Scientist: The target is the N-terminal MTTase domain of RimO, the ribosomal protein uS12 methylthiotransferase of Carboxydothermus hydrogenoformans: MKYFILSLGCTKNQADSEVIMGILESKGYVRSLNPEESDLLIVNTCGFIAAAIEESIEEILNLVHLKKPGQKILVAGCLVQREGKELAKHLPEVDLFFTPREINNLDKLLADLGE

The starting binder is a nanobody: EVQLVESGGGVVQPGGSLRLSCAASGFTSDNNPMYWYRQAAGIERELIASISYRGLTLYVKSVKGRFTISRDNSENTMYLQMNSLRAEDTGLYYCAKDSDKYDYPAALLGKNADYWGQGTLVTVSS

Predicted starting complex, target first:
Amino acid sequence: MKYFILSLGCTKNQADSEVIMGILESKGYVRSLNPEESDLLIVNTCGFIAAAIEESIEEILNLVHLKKPGQKILVAGCLVQREGKELAKHLPEVDLFFTPREINNLDKLLADLGE
Amino acid sequence: EVQLVESGGGVVQPGGSLRLSCAASGFTSDNNPMYWYRQAAGIERELIASISYRGLTLYVKSVKGRFTISRDNSENTMYLQMNSLRAEDTGLYYCAKDSDKYDYPAALLGKNADYWGQGTLVTVSS
Repeated sequence: MKYFILSLGCTKNQADSEVIMGILESKGYVRSLNPEESDLLIVNTCGFIAAAIEESIEEILNLVHLKKPGQKILVAGCLVQREGKELAKHLPEVDLFFTPREINNLDKLLADLGE
Repeated sequence: EVQLVESGGGVVQPGGSLRLSCAASGFTSDNNPMYWYRQAAGIERELIASISYRGLTLYVKSVKGRFTISRDNSENTMYLQMNSLRAEDTGLYYCAKDSDKYDYPAALLGKNADYWGQGTLVTVSS
């Protein structure tokens, strides 16, 4: 199974993205640079400034638009920390929202999705 | 004067279709999202669809696949094509618009839109 990850914003998000990738690869996922070939589509969002929020939301919506049956969208990062409940209300195509604090529980969260 | 004017509401049978329009005028900046909200009797106003200036759309689950939002930026007009109407679609439909310079729907973050129309009534009667 393949995963696509987009890491937005700052150096901290890159470090968090590397942890997410490590967990996924320990479960047998292989990274792909092509979202259309991937089973998991991940955006690690940034919510620090308005321009980063705009970029994060735009990229989430781009994945929502291209989503095919069988693909799962995961949204992580500090935008989820701040606004996750409101985002989940309006983005039913996103299968999992998780915060930076929840990264170390990602394997259990994926099991709940049947991954 | 900044105005949002909805039109196209009416009475329709279940399974029928309506097309709503929202004409925007008097704005100094038009490069931001527009929205459709609806309000059924006794219920809070709810976002049902948004469209960015660049054309990125979002729908709530209850209308996805049945409603289509579009905009004509040259005419400052937004539309909502409503198909396969159900009794639960009955309500007052509002056009709304952000004033922010960013082209993402701030409503996703729980923020109220800055400008609102007066609404157009849609009644789906069996």

Numbering is sequential along each chain, with no antibody scheme. Where does the binder sit?

Colleague: On a mostly helical surface. From CDR3, Tyr104, Pro105 and Leu109 gather around target Ile57, while Leu108 joins framework Leu47 against target His90. CDR2 meets target Leu61, His65 and Leu91, and framework Lys64 forms a salt bridge with target Glu93. Every structure and effect here is predicted, and none is measured.

Scientist: How do you rate P33Y with Y102R as a change to the binder?

Colleague: Harmful to predicted binding. Neither Pro33 in CDR1 nor Tyr102 in CDR3 has a steady target contact, and the variant has no reliable pose, so contacts don't explain it. The starting design remains the template, meaning the best so far.

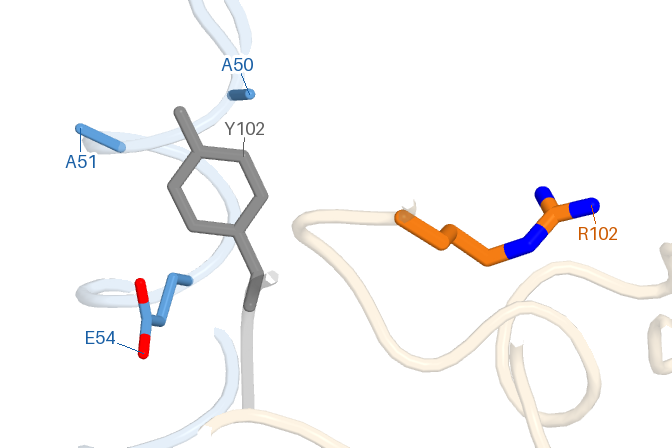
Y102R is laid onto the earlier pose near target Ala50, Ala51 and Glu54, with the old side chain gray, the new one orange and target residues blue. Dashes in these pictures mark polar contacts in a single prediction; the text counts only contacts that most of the models share.

Scientist: Compare the R54W and P105M variant with the template. Which binds more tightly?

Colleague: The template is predicted to, and it stays. Arg54 in CDR2 grazes target Glu58, and Pro105 in CDR3 rests on target Ile57. The variant can't be placed with confidence. Losing a positive charge near an acid could matter, as could losing proline's rigidity.

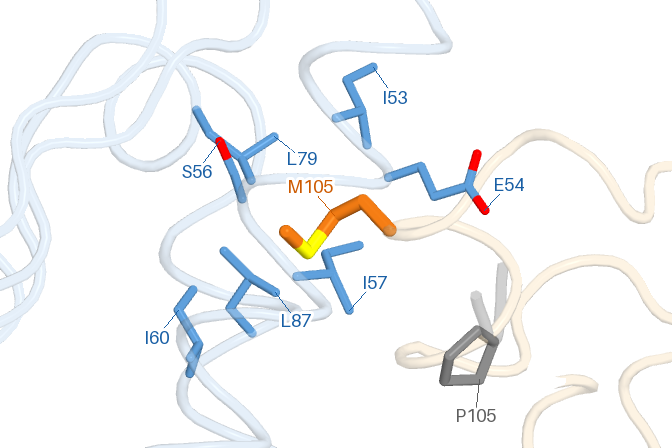
P105M is laid onto the earlier pose near target Ile53, Glu54 and Ile57.

Scientist: If L58M and L108I were the only differences, would binding remain the same?

Colleague: No, it is predicted to increase. In CDR2, Leu58 lies against target Leu61 and Leu91, whereas Met58 meets target His90. In CDR3, Leu108 touches only that histidine, while Ile108 adds a backbone hydrogen bond to it and reaches target Ile57, Leu61 and Leu91. The pair may fit this hydrophobic patch better, though neither swap can be credited alone. Both enter the template.

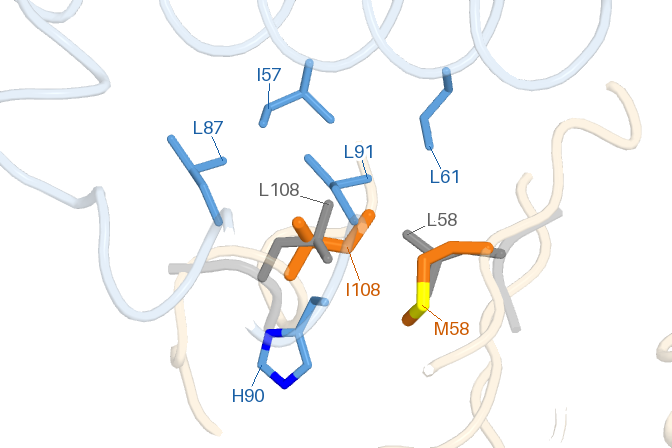
L108I and L58M are shown with target Ile57, Leu61, Leu87, His90 and Leu91.

Scientist: Does L109I undermine what the template does well, or build on it?

Colleague: It undermines predicted binding, so Leu109 stays. Either side chain at this CDR3 position contacts target Ile57, Glu83 and Leu87. Binder Tyr102 even gains contact with target Glu54, and binder Asp103 no longer sits near that like charge. The contacts don't explain the loss, but perhaps isoleucine's branching beside the backbone fits less well.

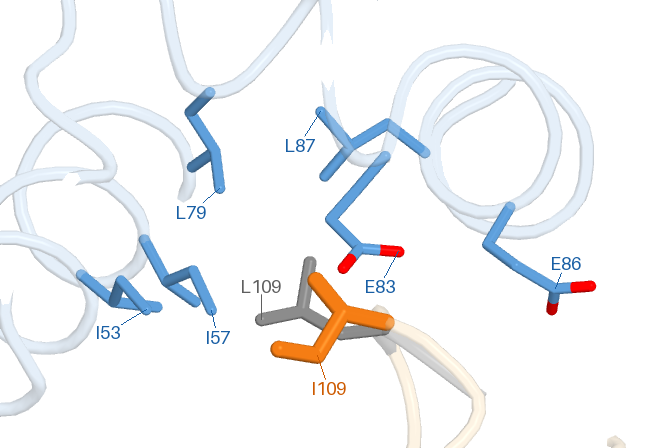
L109I is shown with target Ile57, Leu79, Glu83 and Leu87.

Scientist: How would you rate A107T with G110K?

Colleague: Very harmful, by prediction, so both are dropped. In CDR3, Ala107 just brushes target His90, and Gly110 target Glu86. The variant finds no dependable pose. The loop may need small residues here, for room or for its shape.

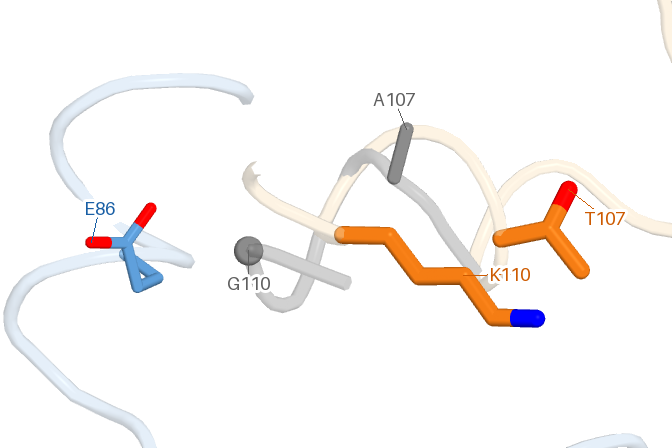
G110K and A107T are laid onto the earlier pose beside target Glu86.

Scientist: Which binds more tightly, the template or a variant with P33Y alone?

Colleague: The template, in the predictions, so it is retained. Tyr33 in CDR1 reaches target Leu61, where proline has no steady partner, but binder Ile108 stops packing against target His90. A new contact can come at a cost elsewhere.

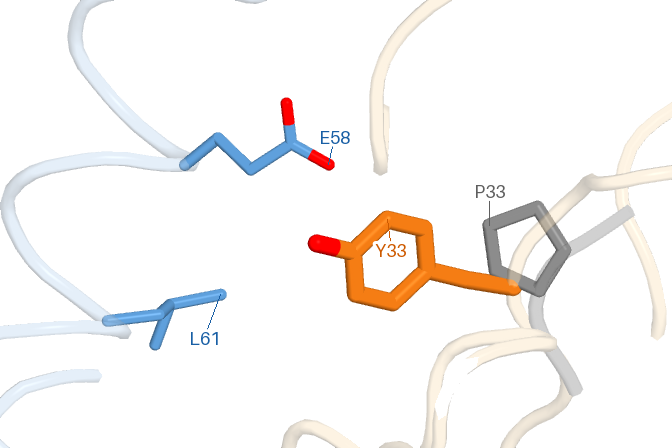
P33Y is shown with target Glu58 and Leu61.

Scientist: With only Y104W and K111N changed, would binding stay the same?

Colleague: No, it is expected to fall sharply, and neither is kept. In CDR3, Tyr104 lies across target Ile53, Glu54 and Ile57, while Lys111 has no lasting contact. No convincing pose emerges for the variant. Tryptophan may be too bulky against that helix, though the other swap could contribute.

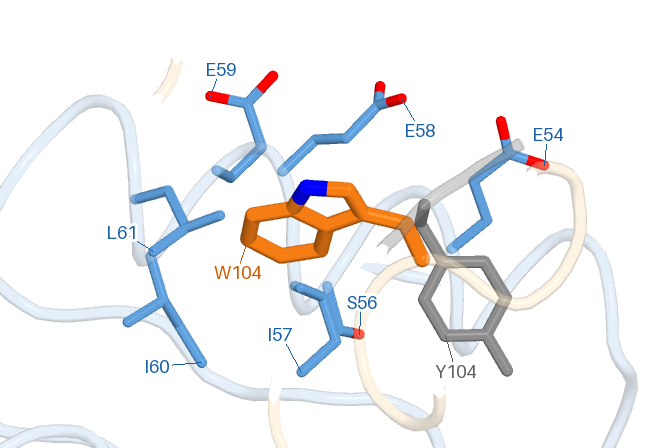
Y104W is laid onto the earlier pose near target Glu54, Ile57, Glu58 and Leu61.

Scientist: Does M58L with Y104W build on the template or undermine it?

Colleague: It badly undermines predicted binding, so the template stands. The swaps replace binder Met58, on target His90, and binder Tyr104, on the helix bearing target Ile53, and the pose becomes uncertain. Both tryptophan variants fare poorly, which casts suspicion on the larger ring without isolating it.

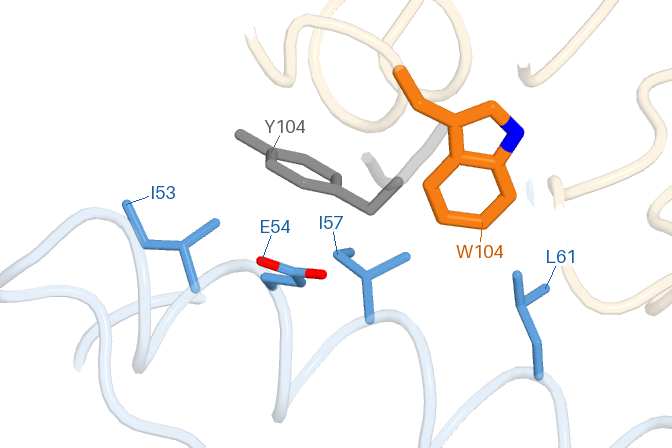
Y104W is laid onto the earlier pose near target Ile53, Glu54, Ile57 and Leu61.

Scientist: What is your rating of P33Y with D103G?

Colleague: Beneficial, the predictions say, and both join the template. Binder Tyr33 hydrogen bonds to target Glu58, a contact proline lacks. In CDR3, Asp103 holds a negative charge near target Glu54, while Gly103 only skims that residue and target Ala50. Binder Tyr104 trades target Ile57 for Ala50, and binder Ile108 loses its packing with target Leu61 and His90.

Since P33Y alone is unfavorable, D103G makes the difference, at least alongside the tyrosine. It may relieve repulsion or let the loop settle differently.

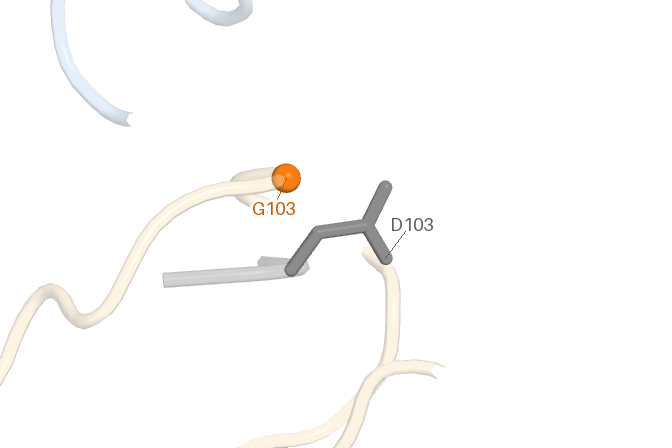
D103G is shown with the old binder laid onto the new pose and no target residue close enough to draw.

Scientist: Between the template and a variant with M58S and G110H, which binds more tightly?

Colleague: The template, by a wide predicted margin, so it stays. Binder Met58 leans on target His90, and binder Gly110 lightly touches target Glu86 and His90. The variant has no trustworthy placement. Serine may be too short to replace methionine's packing, and histidine may crowd the loop.

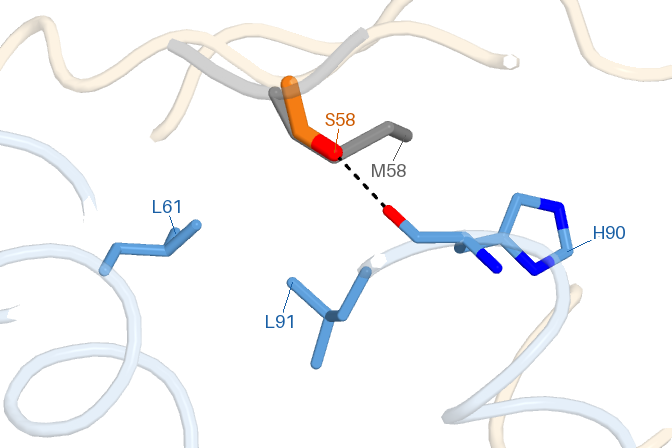
M58S is shown with target Leu61, His90 and Leu91.

Scientist: If S52N were the only difference, would binding be unchanged?

Colleague: No, modelled binding increases, making this the template. Ser52 in CDR2 has no steady contact, while the longer Asn52 just reaches target Glu58. Binder Tyr33 gives up its hydrogen bond to that glutamate and settles against target Leu61. The benefit may come from this rearrangement, since the asparagine's own contact is so faint.

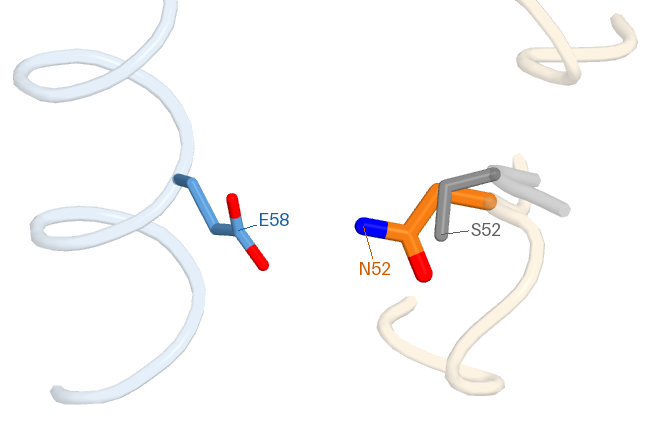
S52N is shown with target Glu58.

Scientist: Do P105L and I108T undermine the template's strengths or add to them?

Colleague: They are predicted to undermine them severely, and both are dropped. Binder Pro105 sits against target Glu54 and Ile57, and binder Ile108 makes a backbone hydrogen bond to target His90. The variant's pose is unresolved. Leucine removes proline's constraint and threonine is smaller and more polar than isoleucine, so either might unsettle CDR3.

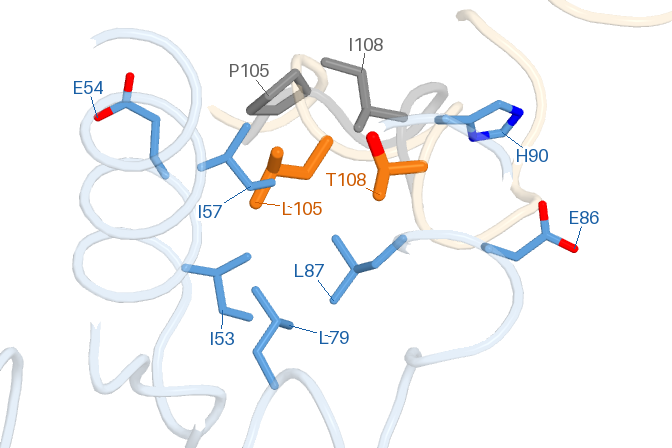
P105L and I108T are laid onto the earlier pose near target Glu54, Ile57, Leu87 and His90.

Scientist: How do you rate D98N with L109I?

Colleague: Very harmful to computed binding, so neither carries forward. In CDR3, Asp98 has no regular target partner, while Leu109 nestles among target Ile57, Leu79, Glu83 and Leu87. The variant can't be reliably positioned. L109I is unfavorable alone on an earlier template, and removing the aspartate's charge might also disturb the loop.

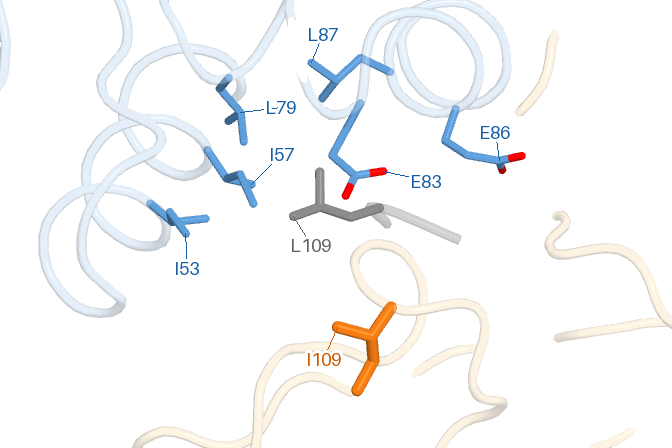
L109I is laid onto the earlier pose near target Ile57, Leu79, Glu83 and Leu87.

Scientist: Compare G110N with the template. Which holds the target more tightly?

Colleague: The template is expected to, by far, and it stays. Binder Gly110 only grazes target Glu86 and His90, yet asparagine alone leaves no credible pose. Together with the lysine and histidine variants, this suggests a need for glycine's small size or backbone freedom.

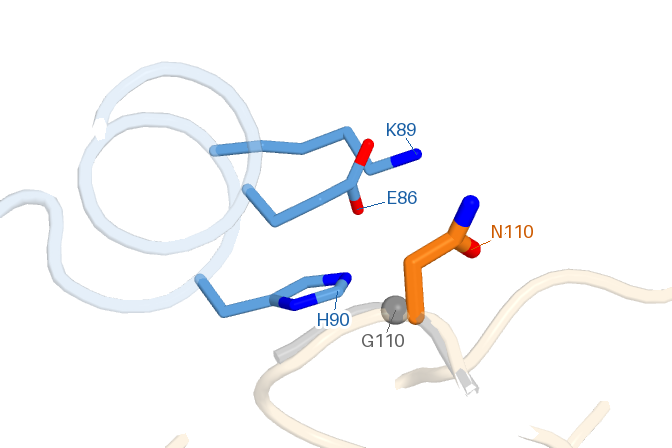
G110N is shown with target Glu86, Lys89 and His90.

Scientist: Would binding hold steady with just G103D and L109I?

Colleague: No, a large decrease is predicted, so neither is kept. Binder Asp103 loses glycine's light touch on target Ala50 and Glu54, with no evident charge clash here, so loop shape may matter. Binder Ile109 keeps target Glu83 and Leu87 but loses Ile57 and Leu79, consistent with leucine fitting better. The two effects can't be separated.

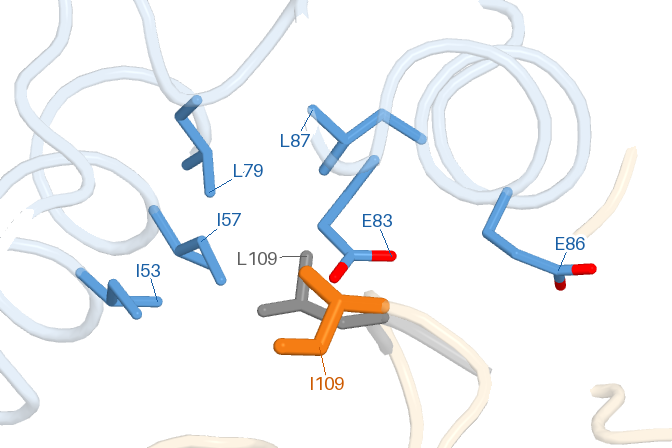
L109I is shown with target Ile57, Leu79, Glu83 and Leu87.

Scientist: Which design is best overall?

Colleague: The one carrying P33Y, S52N, L58M, D103G and L108I. It is predicted to bind far better than the start, with moderate confidence in its interface: EVQLVESGGGVVQPGGSLRLSCAASGFTSDNNYMYWYRQAAGIERELIASINYRGLTMYVKSVKGRFTISRDNSENTMYLQMNSLRAEDTGLYYCAKDSDKYGYPAAILGKNADYWGQGTLVTVSS

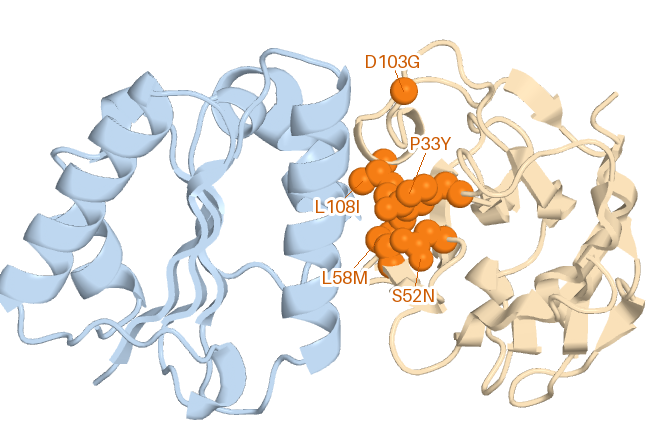
The final complex has the target in pale blue and the binder in pale orange, with side chains that differ from the start as orange spheres.

Scientist: So what does this target want from a binder?

Colleague: The predictions favor closely fitted packing from CDR3. That means Tyr104's aromatic ring on target Ala50, Ile53 and Glu54, compact Pro105 on target Glu54 and Ile57, and aliphatic Leu109 among target Ile57, Leu79, Glu83 and Leu87. Target His90 is met by the binder's hydrophobic Leu47, Met58 and Val60, plus a backbone hydrogen bond with binder Ile108.

Binder Tyr33 and Leu56 cover target Leu61, with polar Asn52 favored in CDR2, though the tyrosine appears in improved variants only alongside Gly103. Positively charged binder Arg54 and Lys64 pair with target Glu58 and Glu93, and binder Lys61 rests on target Pro92.

The predictions also favor glycine at binder positions 103 and 110, and disfavor aspartate at 103 and isoleucine at 109. Tryptophan at 104 and replacements for Pro105 look worth avoiding too, although that evidence comes only from paired swaps.